# Reshaping a nanobody against a Streptomyces DUF1877 protein

The target is a DUF1877 domain-containing protein from an unclassified Streptomyces, and the sequence shown may be a single domain of it.

Target sequence: MNAYLQLRAVPPSALRNSATWLRKLFDDDDLAGDAVRDRMNRHRARNLDGHYGDHQLLYADAQVVLGGERVYPAGSKEPPFVVLTVAQATRVATFLTGSDFDDLWRPARAELLPRYGGAAEETRTRAAFASAHRELTAFYTATARHRNAVVKWLVP

Starting nanobody (VHH): QVQLQESGGGLVQAGGSLRLSCAASGRDSNIEFMGWYRQAPGKERELVATINSKGGTVYADSVRGRFTIARDNAKNTVYLQMNSLNPEDTAVYYCNADPQKLTTVKSNDYWGQGTQVTVSS

Here is the predicted structure of the unmutated complex.
Amino acid sequence: MNAYLQLRAVPPSALRNSATWLRKLFDDDDLAGDAVRDRMNRHRARNLDGHYGDHQLLYADAQVVLGGERVYPAGSKEPPFVVLTVAQATRVATFLTGSDFDDLWRPARAELLPRYGGAAEETRTRAAFASAHRELTAFYTATARHRNAVVKWLVP
Amino acid sequence: QVQLQESGGGLVQAGGSLRLSCAASGRDSNIEFMGWYRQAPGKERELVATINSKGGTVYADSVRGRFTIARDNAKNTVYLQMNSLNPEDTAVYYCNADPQKLTTVKSNDYWGQGTQVTVSS
């Protein structure tokens, strides 16, 4: 079983709800199938596979993939939700729109390439990270335009 | 501490233009994020536009294509050029600044006193 990280844009009023409500938001994926995929597109969600930490290496201390305030479900042994407020999500979006991918890639490549087949695979590896970067930028930009918060969850 | 002074508000006819300015002063001269929010009577304060030290920008959908945010890092001054104004743009406009880097620490927002923008039909 490989955990993955899911990011969801939610209305800021959703953060006033309990952690139980937030858990139900993710649970609806399991019950609906195709309807859940449509809802995820409507709510602007992004999934990152088990290598989500590698993507964070591009962003240093910015809260793009990791980081935010932890919210623990009551009585749960599951991982906590990690939350960015509307203001924090807007700042992440502003950071991403001001970023040049080559400037992000250049300092990170020395650590990333050995994990992905080395310099011989750099063109393919860089393209995959650039694609994910574009998707994350689109996610955060749309989130900020709609004045939404972000909930991050490591799906068990 | 950071002190923010807005200017440039006023009364304008629909279709007109205004340019808002906000100068930041004080000990926190390295301001990473600056932006504009607005609040109409009976509504919550809402994002208009934000800009970072590298020129990244985000605009609310309601103003995209009509408003332009710009920044002079040397003067710690942010500008909002507002074109094609309509009555729905009537609000108090607030300057916002956050000197904090993108870290996990909580934000430390500074706000101006606000400047009134009124758009008549």

The site centers on a target helix running from Ala87 to Gly98, which presents Thr90, Arg91, Thr94 and Phe95. It also takes in a loop around Ala62, Gln63 and Val64, and a basic patch from Ala144 to Arg147. Both chains are numbered sequentially, so nanobody positions follow no antibody scheme.

All structures and effects described here come from a model's assessment of the predicted interface, not from measurement. Each variant is compared with the reference, the best design so far, which at first is the starting nanobody.

## 1. N52L

N52L, in CDR2, is predicted to destabilize the complex severely. In the reference, binder Asn52 rests against target Thr94. Leucine is similar in size but lacks the polar amide, which may be the better neighbor for a threonine hydroxyl. The model cannot place the variant reliably, so this remains an inference.

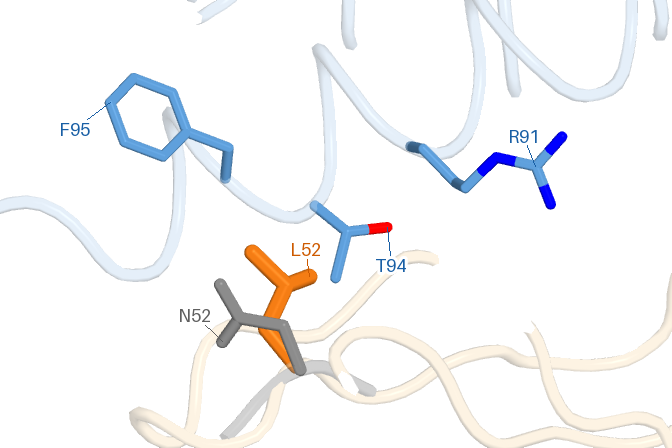
N52L overlaid on the reference pose, with the old side chain in gray, the new one in orange and target Arg91, Thr94 and Phe95 in blue. Here and below, any dashes link polar atoms that lie close in one sampled model; the description keeps to bonds found in a majority of the models.

## 2. G56P + T103S

With G56P + T103S, the nanobody is far less likely to bind, by the model. Gly56 in CDR2 grazes target Thr94, Thr97 and Gly98, while Thr103 in CDR3 hydrogen-bonds through its backbone to target Gln63. Proline restricts a backbone that glycine leaves flexible, and serine removes a methyl group. No dependable pose emerges, and either substitution could be responsible.

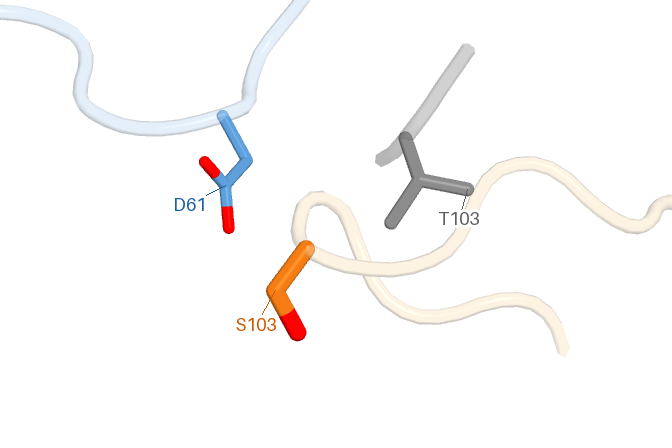
T103S overlaid on the reference pose, near target Asp61.

## 3. F33I

F33I brings a large predicted loss of complex stability. Phe33 in CDR1 lies against target Arg91 and Thr94. An aromatic ring offers a flat face to a long arginine side chain, which the smaller, branched isoleucine probably cannot reproduce. The variant's placement is uncertain.

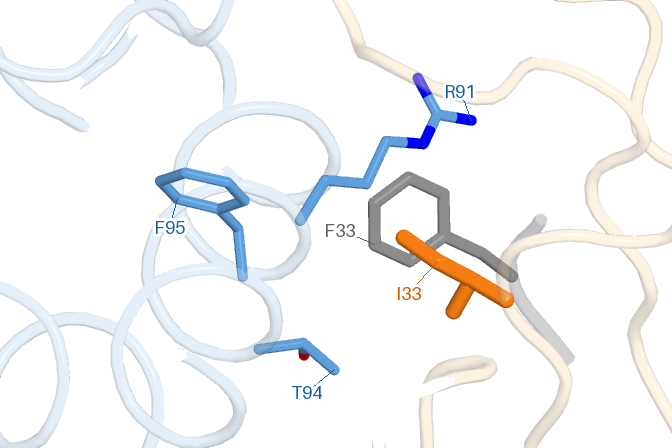
F33I beside target Arg91, Thr94 and Phe95.

## 4. F33Q + G56S

The model makes F33Q + G56S much less likely to bind, and finds no convincing arrangement for it. Glutamine replaces the ring against target Arg91 and Thr94 with a flexible polar chain. Serine adds a side chain where binder Gly56 passes close to the helix. Lost packing and crowding are both plausible.

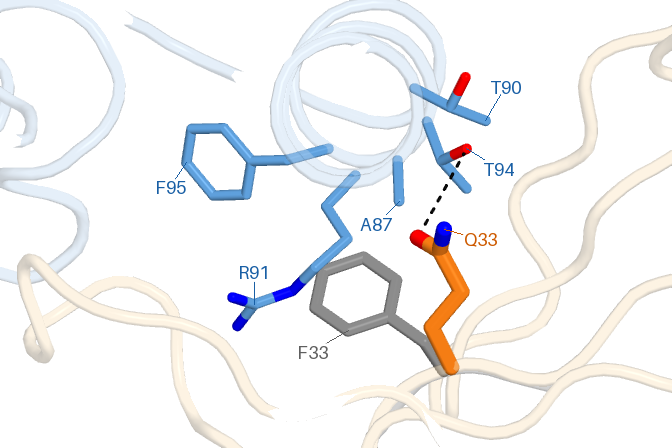
F33Q among target Ala87, Thr90, Arg91, Thr94 and Phe95.

## 5. T103V

T103V is predicted to stabilize the complex. Binder Thr103 makes a backbone hydrogen bond to target Gln63, whereas Val103 nestles against target Ala62, Arg91 and Val92. Valine keeps threonine's branched shape but trades its hydroxyl for a methyl group, which likely suits two nonpolar residues and the aliphatic stem of an arginine.

Other contacts shift too. Binder Leu102 loses its packing against target Ala62, Arg91 and Phe95, and binder Asp61 gains a hydrogen bond to target His146. This variant becomes the reference.

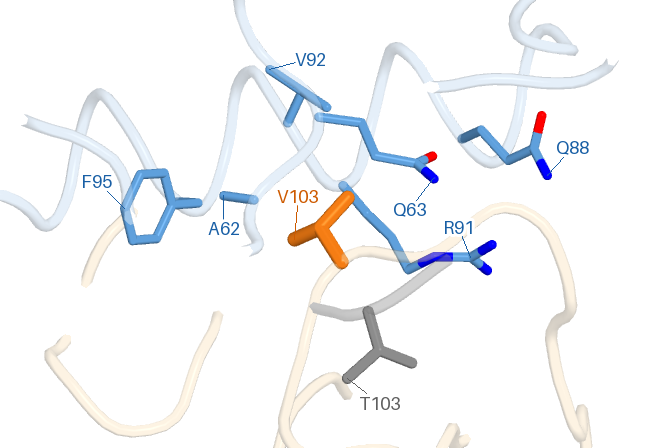
T103V with the earlier binder overlaid on the new pose, near target Ala62, Gln63, Arg91 and Val92.

## 6. Y59F

Y59F leaves the nanobody less likely to bind, by the model. The substitution removes a hydroxyl from a CDR2 residue that only brushes target Arg145, both before and after. The contacts do not explain the decline, and the reference keeps its tyrosine.

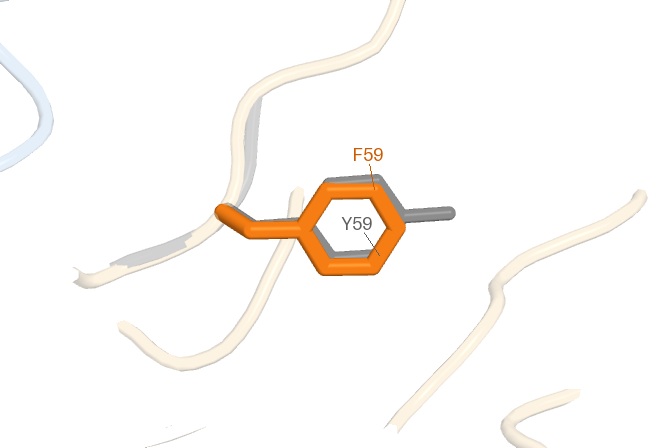
Y59F, with no target residue close enough to be drawn.

## 7. F33H + S107A

Strong destabilization is predicted for F33H + S107A. Histidine keeps a ring at the position facing target Arg91 and Thr94, but a smaller, more polar one. Alanine removes the hydroxyl of CDR3 Ser107, which has only marginal contact with target Arg91 in this reference. The variant has no trustworthy pose. F33I makes the ring change a reasonable suspect, though this pair does not isolate it.

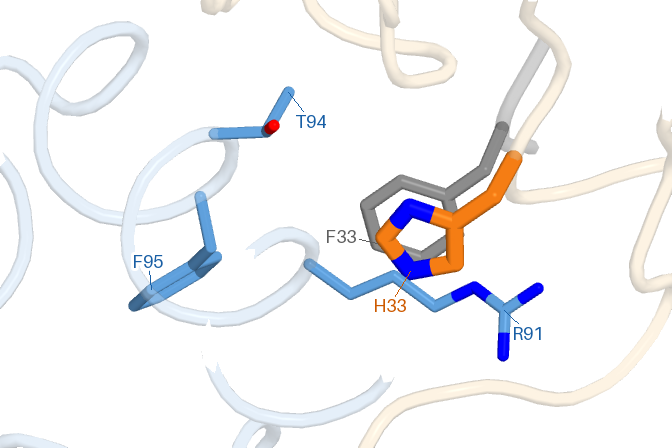
F33H next to target Arg91, Thr94 and Phe95.

## 8. F33G

F33G makes binding far less likely in the model, which no longer settles on a clear complex. Glycine removes the whole side chain that covers target Arg91 and Thr94, and it also loosens the backbone. Together with F33I, this suggests that the ring supplies important packing.

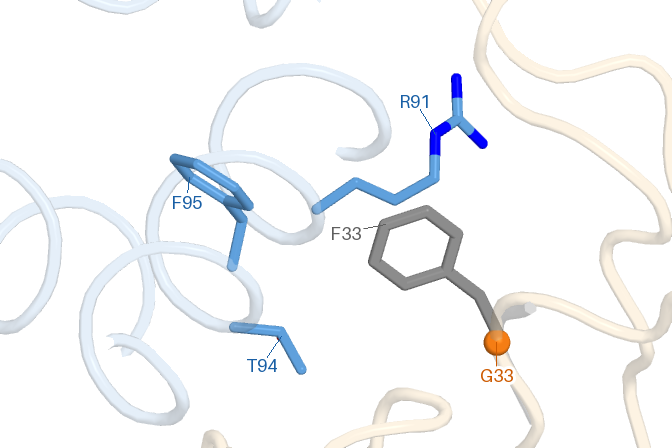
F33G overlaid on the reference pose, with target Arg91, Thr94 and Phe95.

## 9. F33W + V58L

F33W + V58L is predicted to destabilize the complex greatly. Binder Phe33 meets target Arg91 and Thr94, and Val58 in CDR2 fits against target Ala93, Thr94 and Ala144. Both substitutions keep the chemical class and add bulk. One or both may overfill a close fit, although the modelled pose is too uncertain to show a clash.

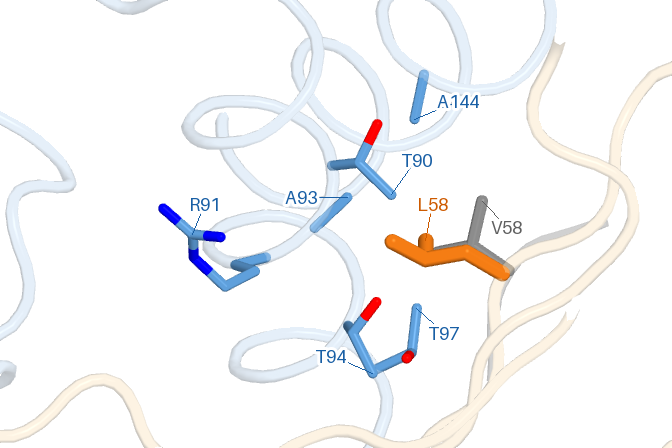
V58L overlaid on the reference pose, near target Ala93, Thr94 and Ala144.

## 10. D98N + Q100N

By the model, D98N + Q100N is more likely to bind. In CDR3, Asp98 forms a salt bridge with target Arg91, and the neutral Asn98 packs against that arginine instead. Binder position 100 makes no steady target contact as either glutamine or asparagine.

The salt bridge thus appears dispensable, perhaps because binder Asp109 can also pair with target Arg91 and an amide costs less to bury than a carboxylate. An indirect effect of Q100N on the loop is also possible. Both substitutions join T103V in the reference.

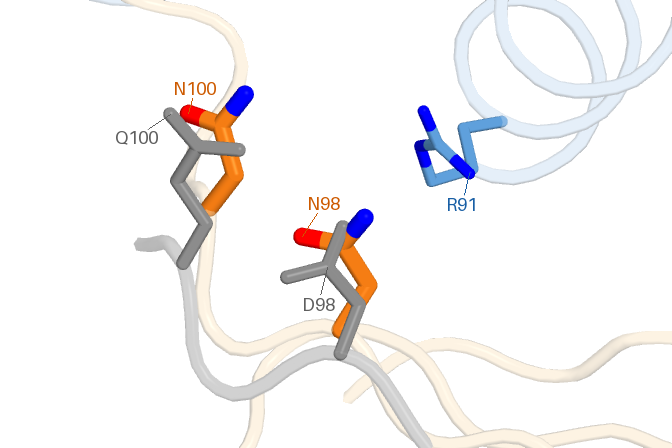
D98N + Q100N, shown with target Arg91.

## 11. N52Y + T104N

The predicted complex is much less stable with N52Y + T104N. Tyrosine puts a large ring where binder Asn52 meets target Thr94, and asparagine replaces a CDR3 threonine that lightly touches target Val64. As with N52L, losing the compact amide may matter, but there is no reliable pose and the two effects cannot be separated.

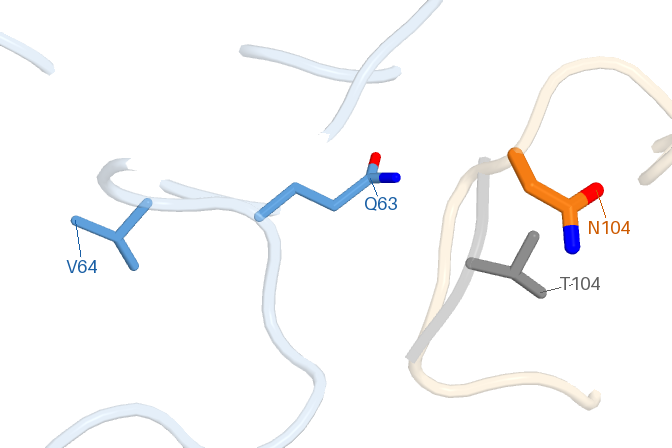
T104N near target Gln63 and Val64.

## 12. G56E + T57V

G56E + T57V sharply lowers the modelled likelihood of binding, leaving the nanobody's position unresolved. Binder Thr57 hydrogen-bonds to target Thr97 through its backbone, which valine could in principle also do. Glutamate adds bulk and charge where binder Gly56 skims the end of the helix. This turn may need glycine's small size or flexibility, though T57V could contribute.

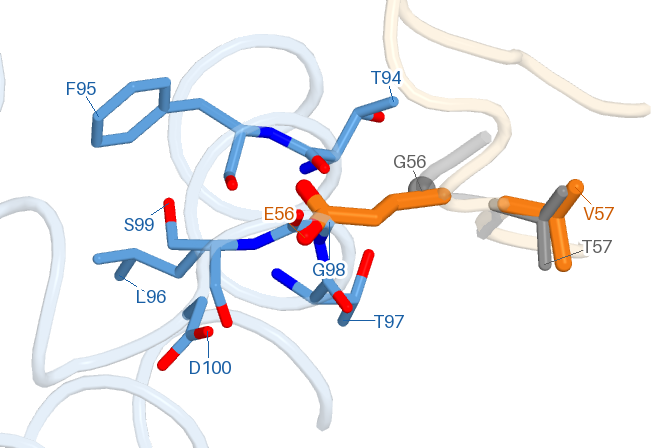
G56E + T57V overlaid on the reference pose, along target residues Thr94 to Asp100.

## 13. V58D + N98T

For V58D + N98T, the model predicts major destabilization and gives no credible pose. Aspartate brings a charge to the spot where binder Val58 meets target Ala93, Thr94 and Ala144, and burying it there is probably costly. Threonine meanwhile adds branching where binder Asn98 touches target Arg91.

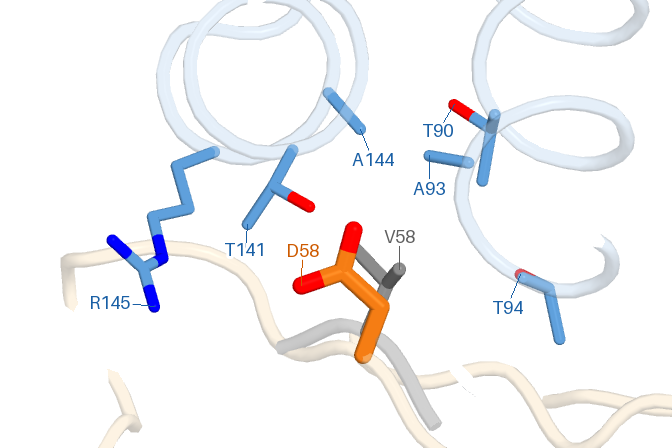
V58D overlaid on the reference pose, near target Ala93, Thr94, Ala144 and Arg145.

## 14. T50D + V58Y

A nanobody carrying T50D + V58Y is far less likely to bind, by the model. Thr50 in CDR2 sits against target Thr90 and hydrogen-bonds to target Thr94, a dual role that charged aspartate may fill poorly. Tyrosine is much larger than the valine facing target Ala93 and Ala144. Either change could explain why no clear binding mode remains.

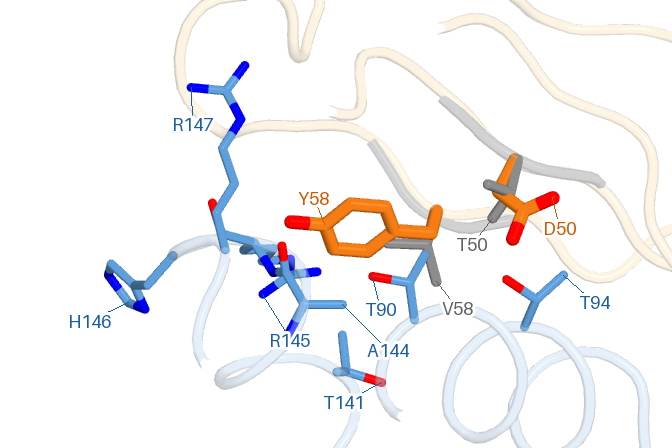
T50D + V58Y overlaid on the reference pose, with target Thr90, Thr94 and Ala144 to Arg147.

## 15. V58N + V105N

V58N + V105N is expected to destabilize the complex heavily. Both binder valines make nonpolar contacts: Val58 with target Ala93, Thr94 and Ala144, and Val105 in CDR3 with target Val64 and Gly68. The backbone of Val105 also hydrogen-bonds to target Gln88. Amides at these positions may shed water without finding new partners, but the variant's contacts cannot be read with confidence.

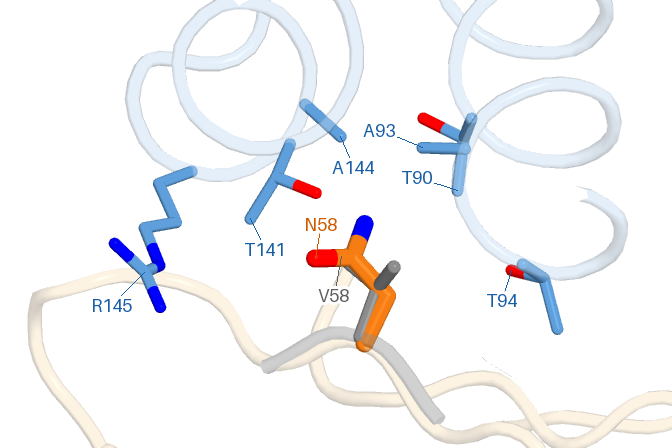
V58N among target Thr90, Ala93, Thr94 and Ala144.

## 16. V58W

V58W on its own makes binding much less likely, according to the model. Although no firm pose results, the loss can here be assigned to binder position 58. The space against target Ala93, Thr94 and Ala144 seems sized for valine, so a large indole probably cannot fit, however hydrophobic it is.

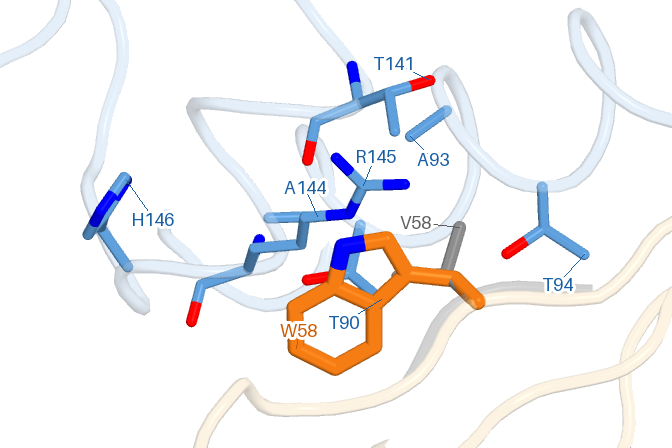
V58W overlaid on the reference pose, near target Ala93, Thr94, Ala144 and Arg145.

## 17. T104I + V105F

T104I + V105F is predicted to destabilize the complex. Binder position 104 goes from grazing target Val64 to packing against target Gln63, and binder Leu102 gains contact with target Asp61. However, Phe105 only brushes target Gln63, giving up valine's packing against target Val64 and Gly68 and its backbone hydrogen bond to target Gln88. The losses plausibly outweigh the gains, and the reference stays unchanged.

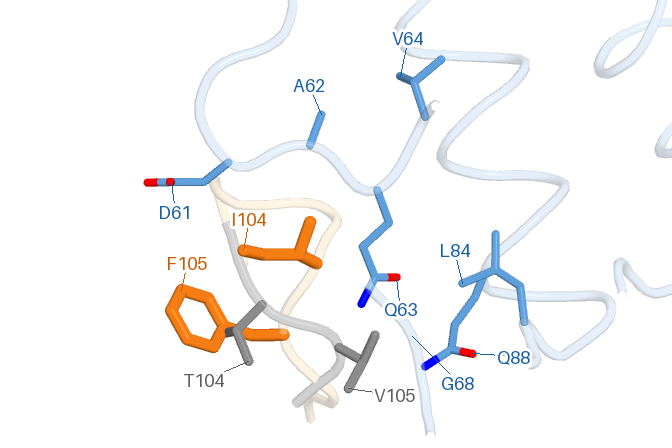
T104I + V105F with target Gln63, Val64, Gly68, Leu84 and Gln88.

## 18. Y59V + L102N

Y59V + L102N is predicted to stabilize the complex. Binder position 59 stays in marginal contact with target Arg145. In the current reference, binder Leu102 is again well packed, against target Ala62, Val64, Arg91, Val92 and Phe95, with backbone-to-backbone hydrogen bonds to target Gln63 and Val64. Asn102 simply rests against Gln63, while binder Val103 gains a backbone-to-backbone hydrogen bond with target Ala62.

CDR3 may settle better around Val103 once the leucine is gone, but the contacts explain the gain only partly, and Y59V may contribute. Both substitutions are kept.

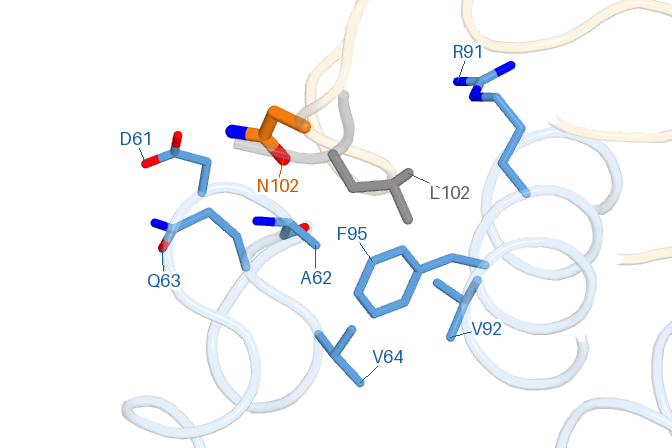
L102N beside target Ala62, Gln63, Val64, Arg91, Val92 and Phe95.

## The resulting design

The best design is variant 18, which carries Y59V + D98N + Q100N + L102N + T103V. By the model, it is far more likely to bind than the starting nanobody, and its interface is predicted with confidence.

Final sequence: QVQLQESGGGLVQAGGSLRLSCAASGRDSNIEFMGWYRQAPGKERELVATINSKGGTVVADSVRGRFTIARDNAKNTVYLQMNSLNPEDTAVYYCNANPNKNVTVKSNDYWGQGTQVTVSS

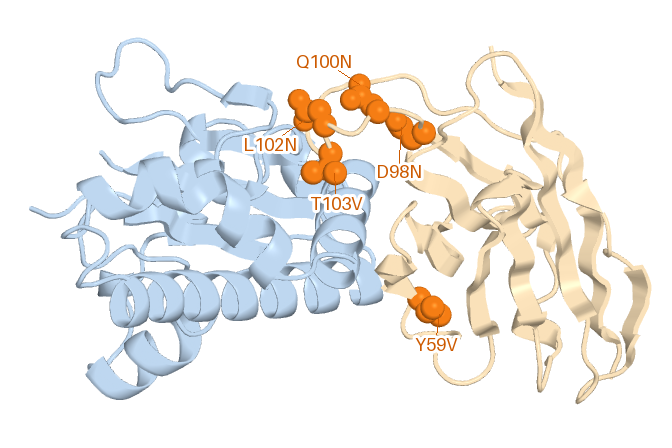
The whole final complex, with the target in pale blue, the binder in pale orange and the side chains that differ from the start as orange spheres.

## What this target wants from a binder

Along the target helix, the predictions favor keeping the original fit. Binder Phe33 lays a phenyl ring against target Arg91 and Thr94, and the compact, nonpolar Val58 meets target Ala93, Thr94 and Ala144. The small polar side chains of binder Thr50 and Asn52 attend to target Thr94, and the backbone of Thr57, next to Gly56, bonds to target Thr97. Single substitutions support this preference at positions 33, 52 and 58, while the evidence at 50, 56 and 57 comes only from pairs.

In CDR3, the predictions favor a small branched hydrophobe at 103, where valine ends up against target Ala62, Arg91, Val92 and Phe95. They also accept neutral asparagines at 98, 100 and 102, each introduced as part of a pair, with binder Asp109 supplying the salt bridge to target Arg91. In the final model, binder Thr104 hydrogen-bonds to target Gln63 and Gln88 and lies against target Gly67 and Leu84.

The framework covers the basic patch. Binder Glu46 forms a salt bridge with target Arg147, binder Leu47 and Ser62 hydrogen-bond to the same residue, and binder Asp61 engages target Arg145 and His146. No variant tests these positions.

The predictions argue against replacing the ring at binder position 33, putting a hydrophobe at 52, or adding bulk at 58. Less directly, they disfavor polar residues at 58, any side chain at 56, and enlarging 104 and 105 together.